Q: The target is quinol monooxygenase from Oxalobacteraceae: MLVFSVTLTAKPDAGPALIELAAMLAPLSRAEPGCIRYDFLQSPHTPNKFVFFELWKSRADLDEHFQTSHFKTLAEQLPALIDGEAEAVSYETEGPKPGF

The starting nanobody, numbered sequentially along its chain, is: EVQLLESGGGLVQPGGSLRLSCAASGFDLRDYSMSWVRQAPGKGPEWVSGIDGFIGKTYYARSVKGRFTISRDNSKNTLYLQMNSLRAEDTAVYYCARHRPSLFVKDWLGNIDYRGQGTLVTVSS

A: The structures here are computed rather than measured, so every effect on binding is a prediction.

Q: In the binder's CDR3, L103 touches target F4, V6, F66 and F71, and shares a backbone hydrogen bond with A86. What does L103W do?

A: The modelled interface deteriorates, with no reliable pose. Tryptophan is probably too bulky for this hydrophobic site.

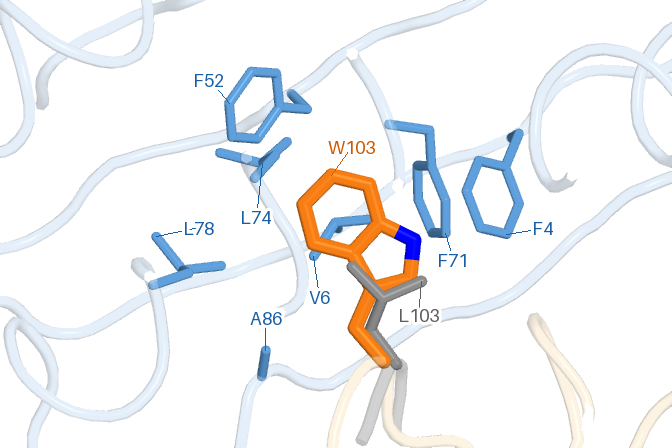
L103W is shown near target F4, V6 and F71, with the old side chain gray, the new one orange and target residues blue. These views use one predicted model apiece and draw its polar contacts as dashes; a bond that most other predictions lack is treated as absent in the text.

Q: What about L103G with F104L? Binder F104 rests against target A75, L78, P79 and A86.

A: The modelled interface deteriorates sharply, and the binder's placement is uncertain. Both edits shrink hydrophobic side chains, plausibly removing packing, though this candidate cannot separate their effects.

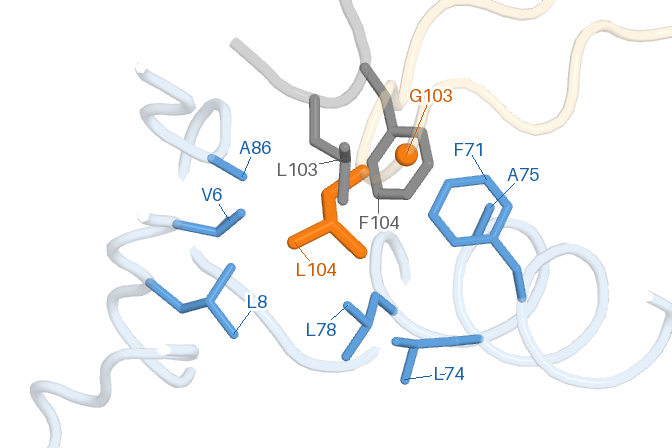
L103G and F104L appear near target V6, F71, A75 and L78.

Q: And L103G alone?

A: Again the modelled interface deteriorates greatly, without a dependable pose, so this edit suffices. With tryptophan also disfavored, the site seems to need a medium-sized hydrophobic side chain.

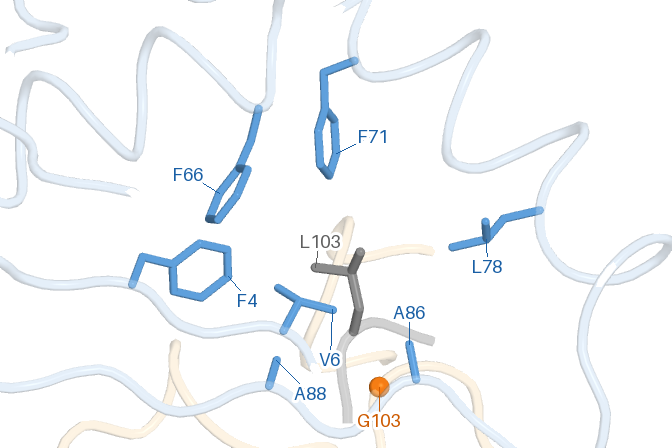
L103G is shown among target F4, V6, F66 and F71.

Q: In CDR2, binder F54 contacts target F4, F66 and A88. How does F54Y fare with F104P?

A: The modelled interface deteriorates severely, leaving no trustworthy pose. Tyrosine may bury a hydroxyl among nonpolar groups and proline may distort CDR3; either could be responsible.

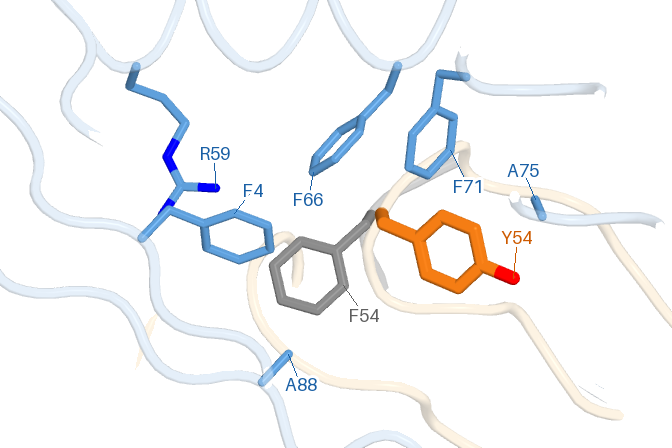
F54Y is laid onto the earlier design's pose near target F4, F66 and A88.

Q: Binder D31, in CDR1, forms a salt bridge with target R59, while I55, in CDR2, touches target F71. What follows from D31A with I55V?

A: The modelled interface deteriorates. The new contacts are uncertain, but alanine cannot keep the salt bridge, and valine may not reach F71 as well.

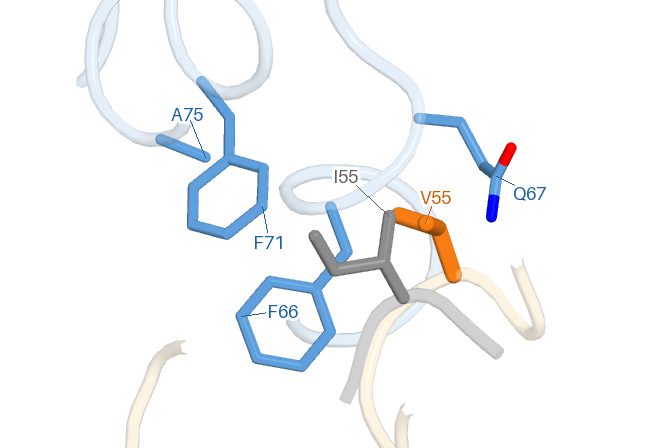
I55V appears beside target F66 and F71.

Q: What about M34T with V105L? Binder M34, in CDR1, has no consistent target contact, and V105, in CDR3, only grazes target E85.

A: The modelled interface improves, and this candidate becomes the incumbent. L105 lies against E85, while T34 makes no steady contact. Binder F54 gains target V89 and S90, F104 trades A86 for F71, and S102 loses its hydrogen bonds. Leucine's longer reach may help, but neither edit is isolated.

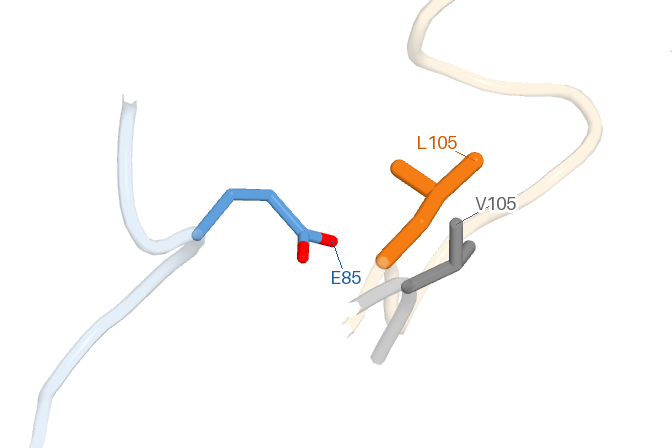
V105L is shown with target E85.

Q: Binder I55 now touches target F66 and F71, and P101, in CDR3, skims target A86 through V89. What do I55P and P101K do?

A: The modelled interface deteriorates markedly, with no clear placement. Adding proline to one loop and removing it from another could reshape both.

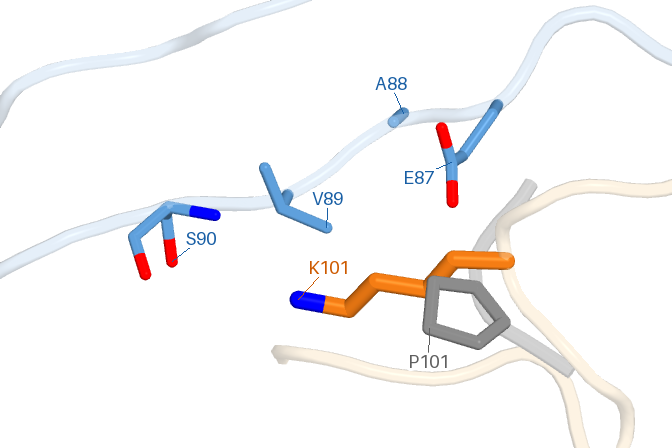
P101K is laid onto the earlier design's pose near target E87, A88 and V89.

Q: And L105K with N111H? In CDR3, L105 rests on target E85, which N111 only brushes.

A: The modelled interface is essentially unchanged, so the incumbent stays. K105 keeps the packing and adds a salt bridge to E85, while H111 has no stable contact. Binder K106 loses its hydrogen bond to target I82, which may offset the gain.

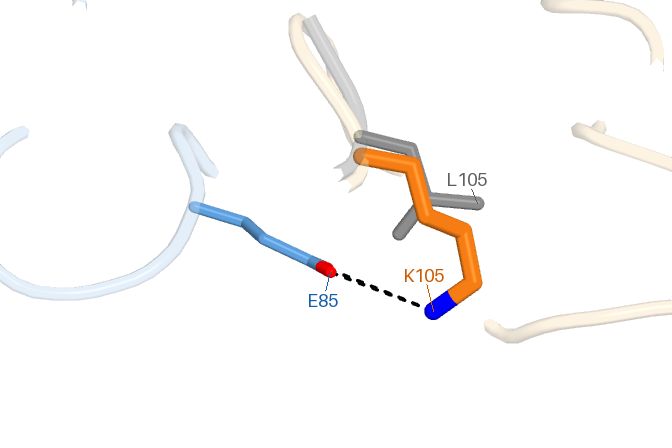
L105K appears next to target E85.

Q: What does I55L do, where isoleucine meets target F66 and F71?

A: It improves the modelled interface and is carried forward. Leucine touches the same helical residues, so the contacts alone do not explain the gain; its different branching may fit their rings better.

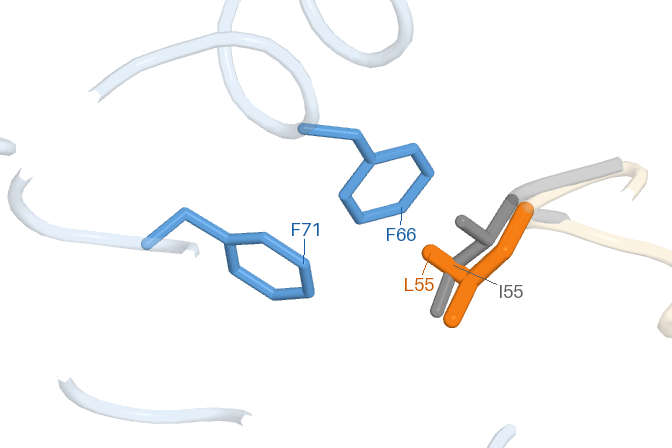
I55L is shown against target F66 and F71.

Q: Binder D31 now pairs with target R59 and hydrogen-bonds to S90. How about D31Y?

A: The modelled interface deteriorates. Tyrosine leans on R59 but loses both polar interactions. Despite added CDR3 contacts, packing appears a poor substitute for charge pairing here.

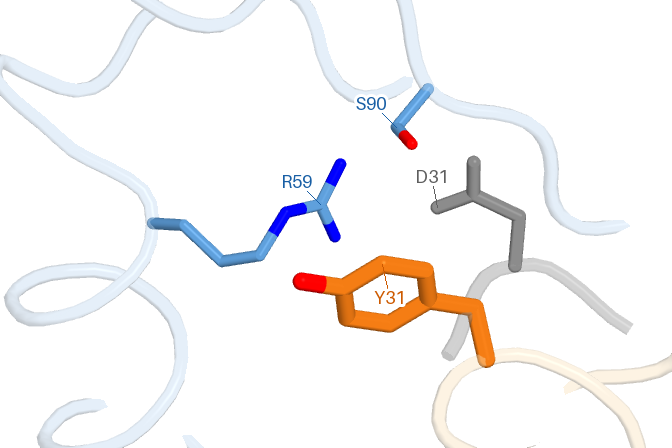
D31Y appears with target R59 and S90.

Q: Neither binder D52, in CDR2, nor L109, in CDR3, steadily touches the target. What happens with D52L and L109T?

A: The modelled interface improves, and both edits join the incumbent. Neither new residue makes a lasting contact; binder K106 moves near the like-charged target K11, and F104 loses target F71. These contacts do not explain the gain, which might come from loop shape.

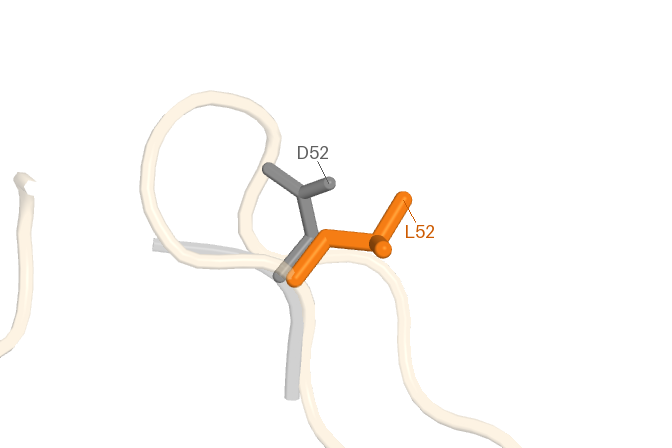
D52L is shown with no target residue close enough to draw.

Q: Binder F104 now touches target A75, and L105 still meets E85. What about F104N with L105N?

A: The modelled interface deteriorates steeply, and no reliable pose emerges. Small polar amides probably cannot replace the packing of these hydrophobic side chains.

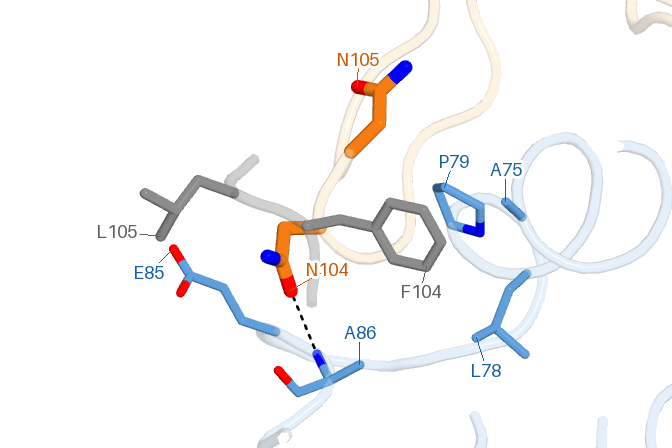
F104N and L105N appear near target A75, L78, P79 and E85.

Q: And L55F, where leucine lies against target F66 and F71?

A: That edit makes the modelled interface deteriorate sharply. Phenylalanine keeps both contacts, but neighboring binder F54 loses target R59, V89 and S90. The larger ring may push its neighbor out of position.

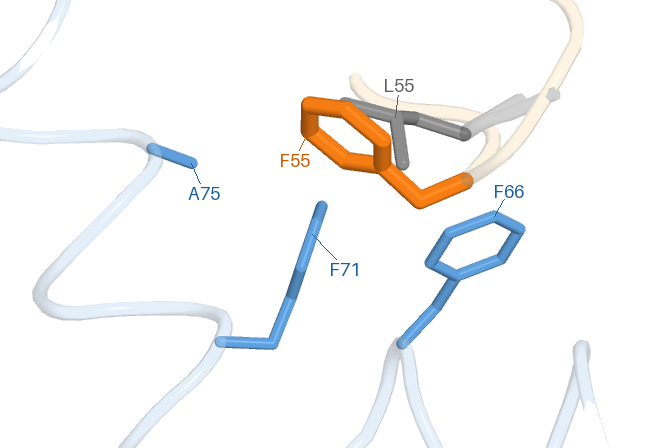
L55F is shown near target F66, F71 and A75.

Q: In CDR1, binder R30 makes a backbone hydrogen bond to target R59, with their positive charges close. S102, in CDR3, lightly meets target E85 through A88. How do R30E and S102H fare?

A: The modelled interface deteriorates greatly. E30 keeps the hydrogen bond without the repulsion, and H102 lies against target E85, A86 and E87. These seemingly favorable contacts leave the result unexplained.

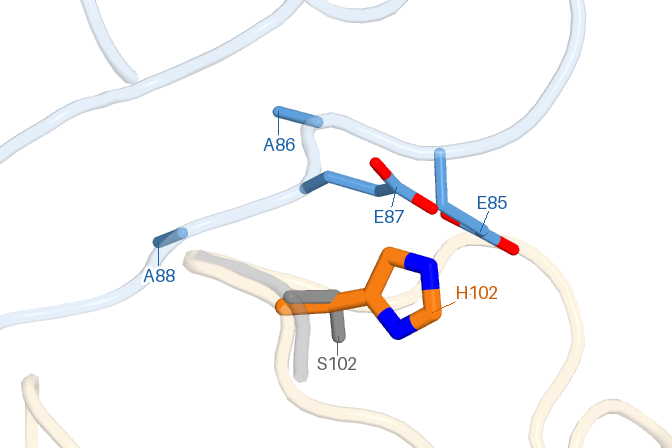
S102H appears beside target E85, A86, E87 and A88.

Q: What about R30K with L105Y, at the positions facing target R59 and E85?

A: Here the modelled interface deteriorates substantially. K30 adds packing on R59, keeping the hydrogen bond and like charge. Y105 still touches E85, but binder K106 loses its packing there and its hydrogen bond to target G84. Tyrosine may crowd that lysine, though R30K could also contribute.

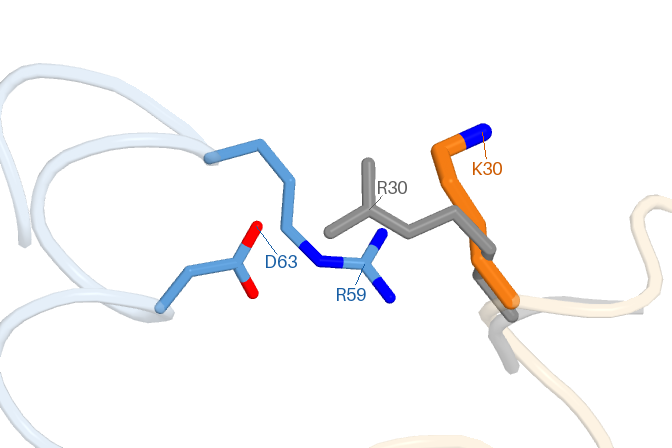
R30K is shown with target R59 and D63.

Q: Binder P101 now rests on target V89, and L105 on E85. What do P101R and L105P do?

A: The modelled interface deteriorates heavily. R101 retains V89, but P105 hardly reaches E85, which also loses packing from binder K106 and a hydrogen bond from D107. Relocating proline may bend CDR3 unfavorably.

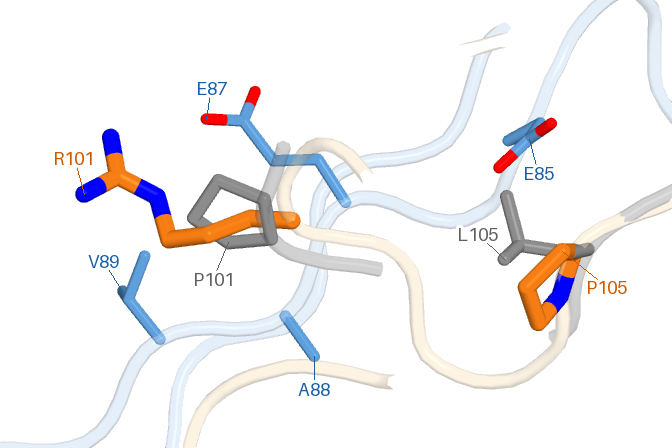
P101R and L105P appear near target E85, E87, A88 and V89.

Q: And D31Y with L105N, where aspartate engages target R59 and S90 and leucine touches E85?

A: The modelled interface deteriorates severely. Y31 lies on R59 and hydrogen-bonds to target E92, while N105 makes a backbone hydrogen bond to E85. These probably fail to repay the lost salt bridge and leucine packing.

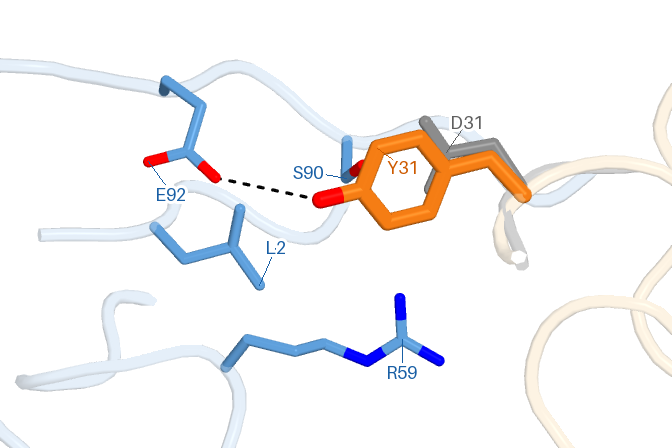
D31Y is shown near target R59, S90 and E92.

Q: Which design is best overall?

A: The incumbent carrying M34T, D52L, I55L, V105L and L109T. Its modelled interface improves greatly over the start, although confidence in that interface is moderate.

Its sequence is: EVQLLESGGGLVQPGGSLRLSCAASGFDLRDYSTSWVRQAPGKGPEWVSGILGFLGKTYYARSVKGRFTISRDNSKNTLYLQMNSLRAEDTAVYYCARHRPSLFLKDWTGNIDYRGQGTLVTVSS

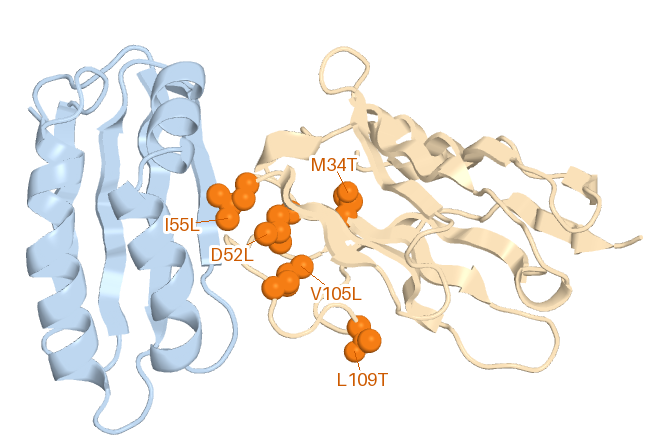
The whole final complex shows the target in pale blue and the binder in pale orange, with side chains that differ from the start as orange spheres.

Q: What does this target want from a binder?

A: The predictions favor well-sized hydrophobic side chains around target F66 and F71: phenylalanine at binder position 54 and leucines at 55 and 103, with F104 reaching target A75. They also favor an acidic residue at binder position 31, opposite target R59.

Along the target's loop, binder L103 hydrogen-bonds to A86 through the backbone, K106 to I82 and G84, and D107 to E85. Leucine suits binder position 105, and lysine appears tolerated there.

The predictions disfavor aromatic replacements at binder positions 31, 55 and 103, and glycine at 103. Adding or removing loop prolines and replacing F104 also look risky, though that evidence comes only from paired edits. Extra contacts alone do not ensure better predicted binding, so preserve the fit of neighboring residues too.